Recognition of a Bacillota GCN5-like N-acetyltransferase by a helical minibinder

The surface covered by the binder lay in the N-terminal part of a GCN5-like N-acetyltransferase from Bacillota, across two helical segments and an adjoining loop. One segment presented a phenylalanine, an isoleucine and two aspartates. The other carried serine, threonine, alanine, valine and lysine, and the loop added a histidine.

Target sequence: MNIRKATFDDIDILIKLRIDYLLADRGNLTEDEESTIRSQLTAYYVKHINHDFIAILAEIENKVVSTAFLVISEKPANPTFITGKTGTLLNVLTYPEYRRMGVAGKVIYRIIDEAKQLGLSSIDLSATQDGKGLYEKLGFTEGKSKYTSMKLQLV

Starting minibinder, 67 residues: GPDEAAAKVDAMLAEVKEKSGKMTKKEIYKAFHDLYRAVEDNEFASPQEQQSYYDQLSAALLEIIAQ

Predicted starting complex, target first:
Amino acid sequence: MNIRKATFDDIDILIKLRIDYLLADRGNLTEDEESTIRSQLTAYYVKHINHDFIAILAEIENKVVSTAFLVISEKPANPTFITGKTGTLLNVLTYPEYRRMGVAGKVIYRIIDEAKQLGLSSIDLSATQDGKGLYEKLGFTEGKSKYTSMKLQLV
Amino acid sequence: GPDEAAAKVDAMLAEVKEKSGKMTKKEIYKAFHDLYRAVEDNEFASPQEQQSYYDQLSAALLEIIAQ
């Protein structure tokens, strides 16, 4: 098994990995949604890869079996994120045939290592109930905030 | 300055468009990455002008790879 950081050779694979993740999470996409998302993903990956977007791929026999993405943000620092840099972990995906083999943990551990080298103060995520135990074993803790999250929908 | 940034990006994009038929998909992605870096790393007259260049690059990329 080979665990590596994605490059320009992997742009098309990253598109597939995102679409596969979305279908597994949502159940479906309309043809128009998928077409629009694929176009945005192409431009996004070309613009951001290995600058403020990192994907880690786990491969077995030249086949990607697991992945996770790290989106890096910079904002005005505070004591909670003292470097001004934070990461968002998303697109955590292991194909069914390779689950319960520790692959996802190895992928996320590699992302944590990359994040440390880049000076990120923290990595956050939104865990499903099923994924929570994995993240806790890797050192993530459930967030406790006195602040209320709010959203204004604009589209 | 801002005029130099705009001229640089315009020239780079024109060259990629001219040569795109002889480029692999990987080469096109790399060239557009360099174009996005040029837009990011240079000073433009306004945030709106800079965003216009990002939009132009994304449209051109998608058009070229669709061929």

All structures and binding outcomes described here came from a predictive model, not from measurement. Each candidate carried one swap and was compared with the parent, meaning the best design up to that point.

The first candidate had asparagine in place of the binder's Pro2, which, per the model, probably left recognition of the target intact. The position lay at the start of helix 1, where neither residue made a lasting contact with the target. The parent was retained.

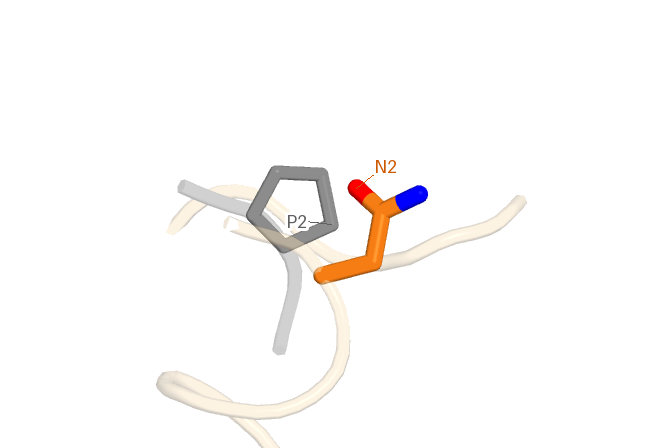
Asparagine (orange) in place of Pro2 (gray), with no target residue, blue in other close-ups, near enough to be drawn. Dashes in these pictures mark polar contacts in a single prediction; the discussion ignores those that don't recur across predictions.

Relative to the parent, tyrosine in place of Lys25 was predicted to disfavor complex formation. From binder helix 2, the lysine had rested against the target's Asp12 and formed a salt bridge with it. The uncharged tyrosine found no steady partner, so loss of the charge pair was the likely cost. Lys25 stayed.

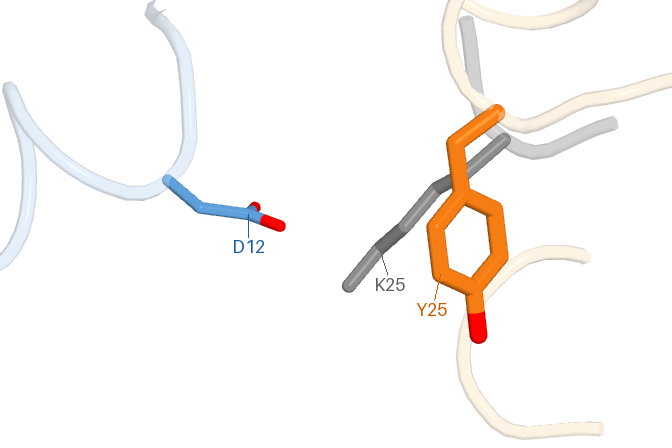
Tyrosine in place of Lys25, with the target's Asp12.

By the model's reckoning, the candidate with leucine in place of Gln56 was as good a binder as the parent. Neither the amide nor the hydrocarbon side chain engaged the target from this site in helix 3, and the swap was not carried forward.

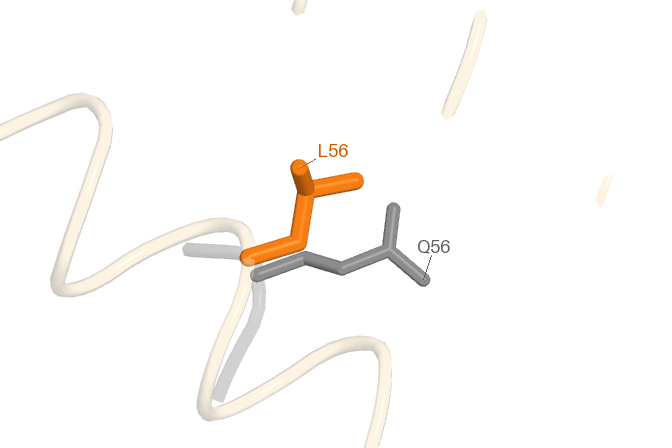
Leucine in place of Gln56, with no target residue close enough to show.

Glutamate in place of Arg37 probably impaired recognition, according to the model. The arginine, in helix 2, had lain against the target's loop residue His51 and hydrogen-bonded to it. Glutamate, shorter and opposite in charge, held no regular contact, which suggested that the site needed arginine's reach or its hydrogen-bond donors. The swap was dropped.

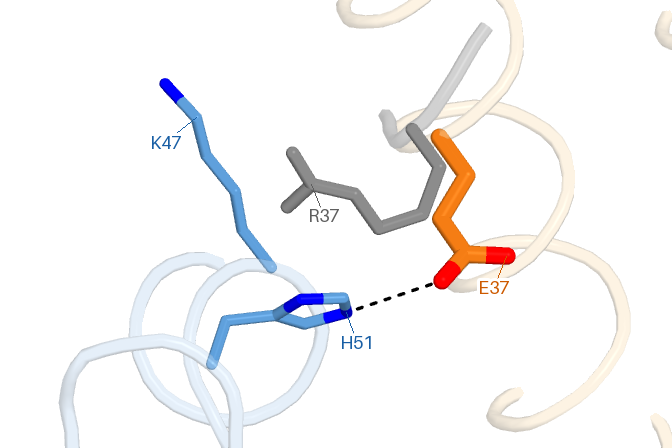
Glutamate in place of Arg37, with the target's Lys47 and His51.

Compared with the parent, glutamate in place of Lys30 seemed to leave predicted complex formation unaffected. Both side chains leaned from helix 2 onto the target's Phe8. The contact presumably relied on their methylene groups, which can meet an aromatic ring whatever charge lies at the tip. The parent was kept.

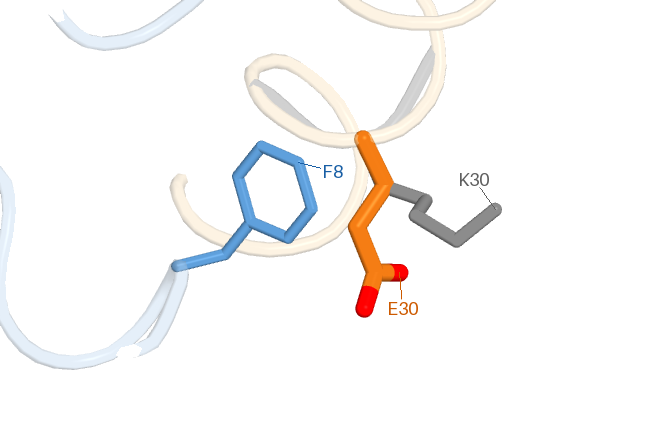
Glutamate in place of Lys30, beside the target's Phe8.

The model judged the candidate with tryptophan in place of Tyr36 a weaker binder than the parent. The tyrosine, in helix 2, had covered the target's Val46 and Lys47. Tryptophan kept both neighbors and reached the target's Ala43 as well, so the contacts did not explain the decline. The larger ring may have fitted less comfortably, and tyrosine remained.

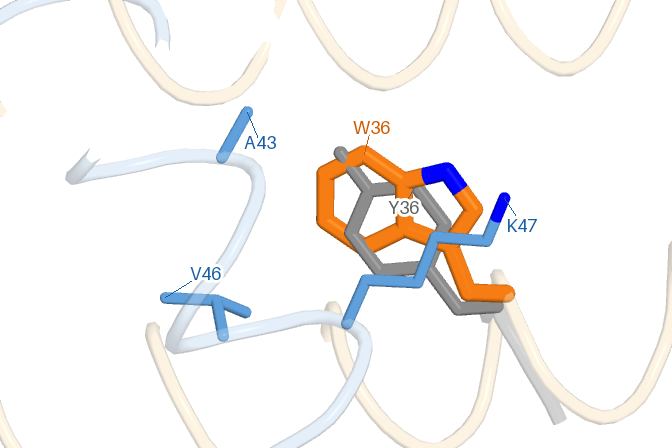
Tryptophan in place of Tyr36, with the target's Ala43, Val46 and Lys47.

Per the model, tyrosine in place of Phe32 probably preserved recognition. Either ring at this helix 2 position only grazed the target's Val46, and the added hydroxyl gained no partner on the target. The swap was not adopted.

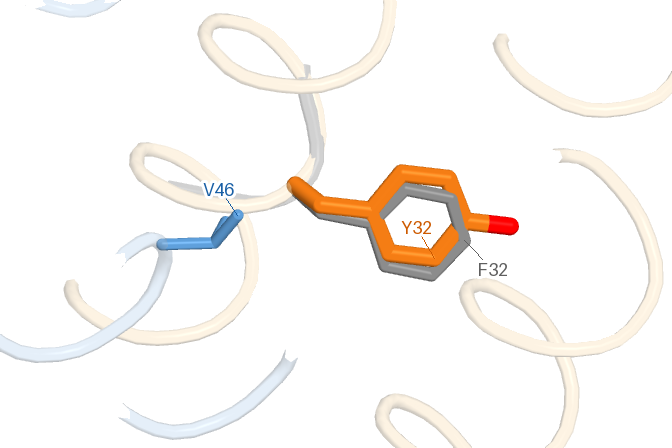
Tyrosine in place of Phe32, near the target's Val46.

Relative to the parent, phenylalanine in place of Leu61 was predicted to disfavor complex formation severely. The leucine, in helix 3, had made a nonpolar contact with the target's Val46. With phenylalanine, the model could not place the binder reliably, so no new contacts could be read. One plausible cause was that a rigid ring could not fit the space occupied by the smaller, branched leucine. Leu61 was retained.

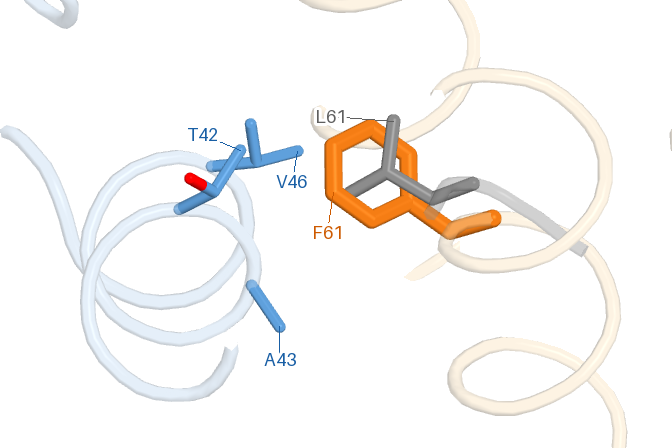
Phenylalanine in place of Leu61, with the target's Thr42, Ala43 and Val46.

Histidine in place of Ile65 gave, by the model's reckoning, a weaker binder than the parent. Both residues touched the target's Thr42 from the end of helix 3, leaving no lost contact to account for the result. A polar imidazole may have suited the threonine's methyl group less well than an aliphatic chain did. The swap was discarded.

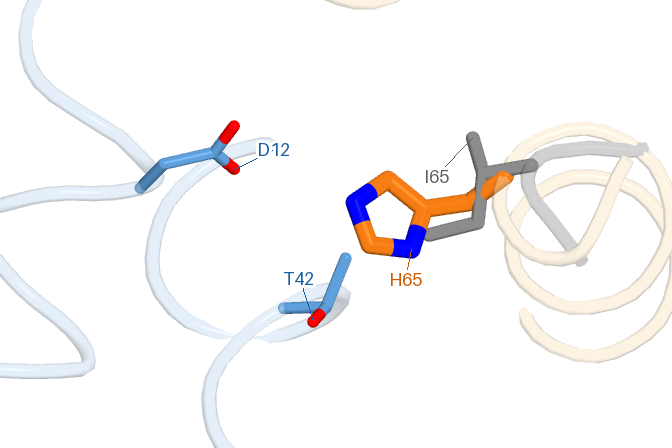
Histidine in place of Ile65, with the target's Asp12 and Thr42.

Arginine in place of Lys30 probably left recognition intact, in the model's estimate. Arginine met the target's Phe8 as lysine and glutamate had, supporting the inference that this position supplied a flexible carbon stalk and that its charge mattered little. The parent stood.

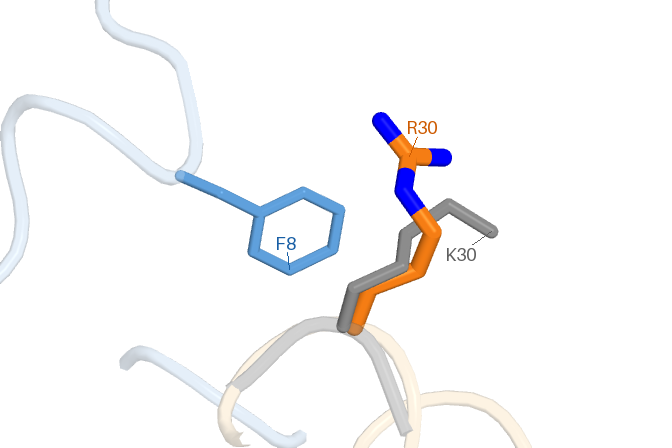
Arginine in place of Lys30, beside the target's Phe8.

Set against the parent, tryptophan in place of Tyr29 seemed to disfavor the modelled complex. The tyrosine, in helix 2, had nestled against the target's Ile11 and Val46 while hydrogen-bonding to its Asp12. Tryptophan kept the nonpolar contacts and added the target's Phe8, but lost the hydrogen bond. The extra ring surface apparently did not compensate, and Tyr29 stayed.

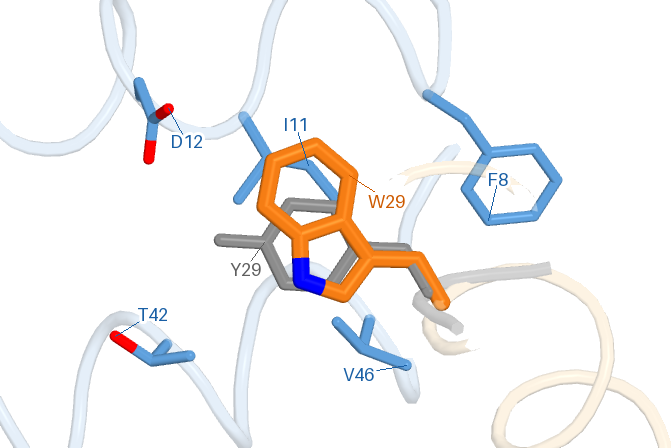
Tryptophan in place of Tyr29, among the target's Phe8, Ile11, Asp12, Thr42 and Val46.

The candidate with glutamate in place of Tyr36 was computed to be a weaker binder than the parent. Glutamate still touched the target's Lys47, though without a salt bridge, and it no longer reached Val46. Together with the tryptophan result, this suggested that the site preferred a ring of about tyrosine's size, enough to cover the valine without excess bulk. The swap was set aside.

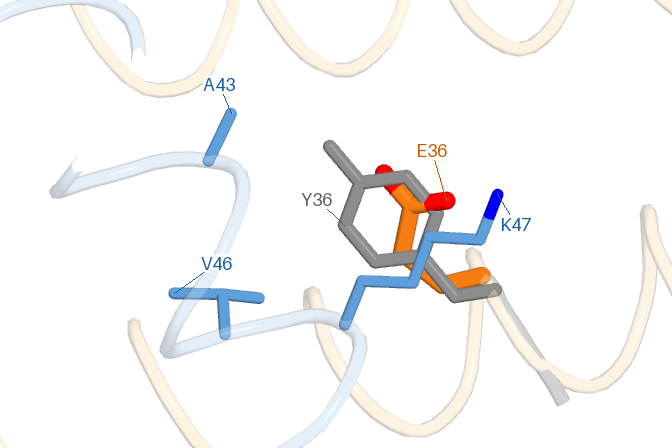
Glutamate in place of Tyr36, with the target's Ala43, Val46 and Lys47.

Per the model, aspartate in place of Tyr54 probably enhanced recognition of the target. The tyrosine, in helix 3, had simply rested against the target's Lys47, whereas aspartate formed a salt bridge with it. Pairing the lysine's charge appeared more useful here than laying a ring beside it. Placement seemed to matter, since an acid at binder position 36 had touched the same lysine without pairing. This candidate became the parent.

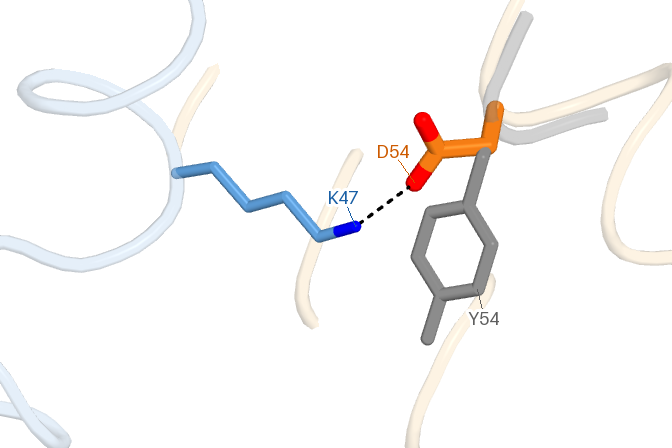
Aspartate in place of Tyr54, with the target's Lys47.

Relative to the new parent, asparagine in place of Tyr29 was predicted to disfavor complex formation. Asparagine touched the target's Phe8 and Val46 and hydrogen-bonded to the Phe8 backbone, but gave up Ile11 and Asp12. Both a larger and a smaller replacement had now lost the bond to Asp12 and fared worse, pointing to the value of a hydroxyl held at the far end of a ring. Tyrosine was kept.

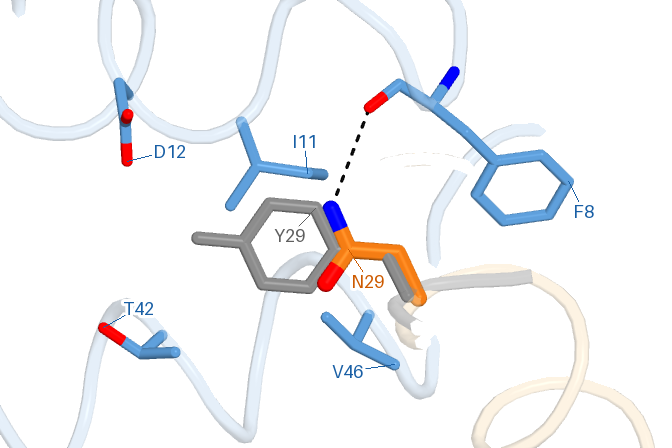
Asparagine in place of Tyr29, among the target's Phe8, Ile11, Asp12, Thr42 and Val46.

By the model's reckoning, glutamate in place of Lys19 gave as good a binder as the parent. Neither residue had a persistent target contact from helix 1. Elsewhere, the binder's His33 gained a hydrogen bond to the backbone of the target's Lys47, without evident benefit. The parent was unchanged.

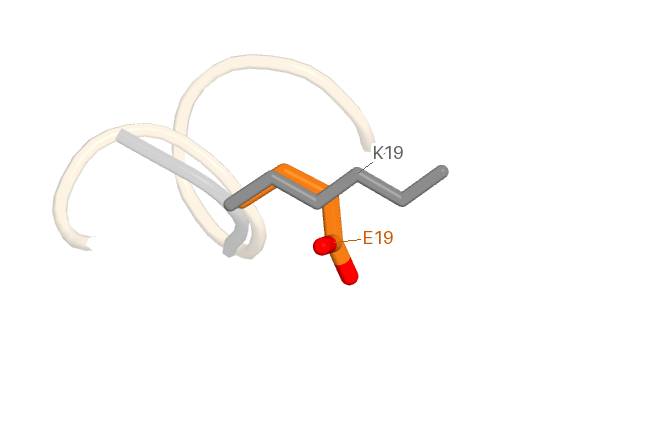
Glutamate in place of Lys19, with no target residue near enough to appear.

Threonine in place of Lys26 probably improved recognition, according to the model. In the parent, this helix 2 lysine had lain against the target's Phe8 and Asp9, forming a salt bridge with the aspartate. Threonine kept the Phe8 contact and hydrogen-bonded to Asp9 instead. The contacts alone did not explain why this exchange helped, although a short side chain loses less freedom on binding than a long, flexible one. The candidate, carrying both Thr26 and Asp54, became the parent.

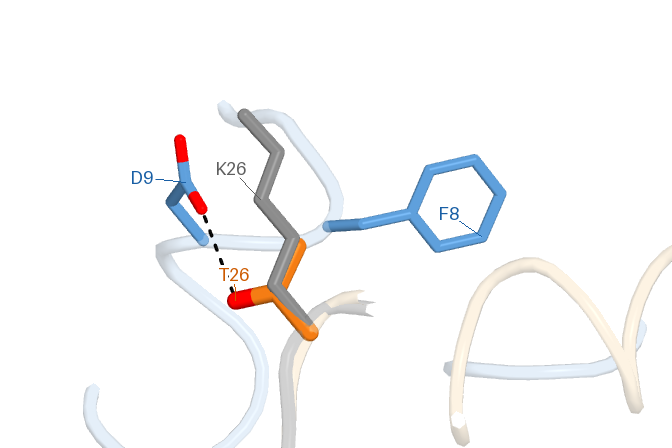
Threonine in place of Lys26, with the target's Phe8 and Asp9.

Tried on this parent, glutamate in place of Lys19 again seemed to leave predicted complex formation unaffected. The position still had no steady contact with the target. The binder's Glu40 lost its contact and salt bridge with the target's Lys47, which hinted that this pairing was dispensable, perhaps because the binder's Asp54 served the same lysine. The swap was not kept.

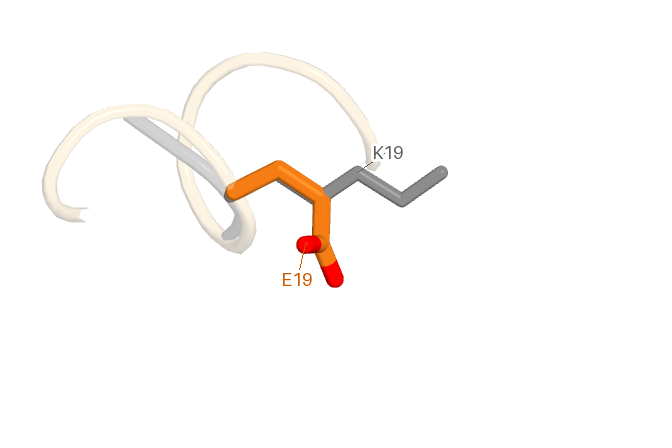
Glutamate in place of Lys19, again with no target residue close enough to draw.

The model rated the candidate with alanine in place of Glu18 as good a binder as the parent. Neither residue engaged the target from helix 1, so trimming the side chain apparently took nothing from the interface. The parent was retained.

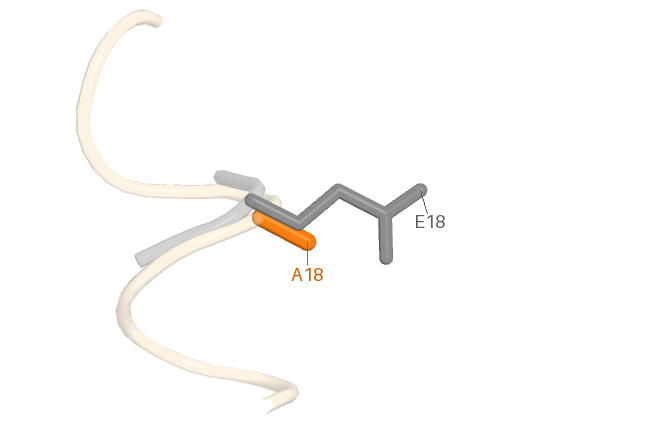
Alanine in place of Glu18, with no target residue near enough to show.

The best design overall therefore had aspartate in place of Tyr54 and threonine in place of Lys26. It was predicted to be a far better binder than the starting design, and its interface was modelled with confidence.

Final sequence: GPDEAAAKVDAMLAEVKEKSGKMTKTEIYKAFHDLYRAVEDNEFASPQEQQSYDDQLSAALLEIIAQ

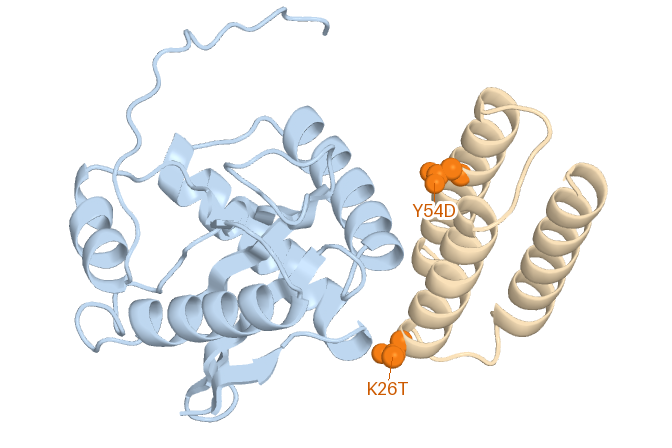
The whole final complex, with the target pale blue, the binder pale orange, and the binder's Thr26 and Asp54 as orange spheres.

The predictions favored a binder that covered the target's Phe8, Ile11 and Val46 with closely fitted side chains and paired the polar groups around them. On binder helix 2, this meant Lys25 for a salt bridge to the target's Asp12, a small hydroxyl-bearing Thr26 for its Asp9, and a long Arg37 for its His51. Tyrosine was preferred at binder position 29, where it joined nonpolar contact to a hydrogen bond with Asp12, and at position 36, where it spanned the target's Val46 and Lys47. On helix 3, the predictions favored an acidic Asp54 opposite that lysine, and Leu61 against the target's Thr42 and Val46. Isoleucine was preferred to histidine at binder position 65, though it was not among the final contacts.

The binder's His33 met the target's Phe8 and the backbone of Val46, and its Leu62 met the target's Ser39 and Thr42, but neither was varied. Binder position 30 accepted either charge, and the swaps away from the interface made no appreciable difference. The changes to avoid, as modelled, were removing the partners of the target's Asp12 or His51, replacing either interface tyrosine with tryptophan or a short polar residue, and above all putting phenylalanine in place of the binder's Leu61.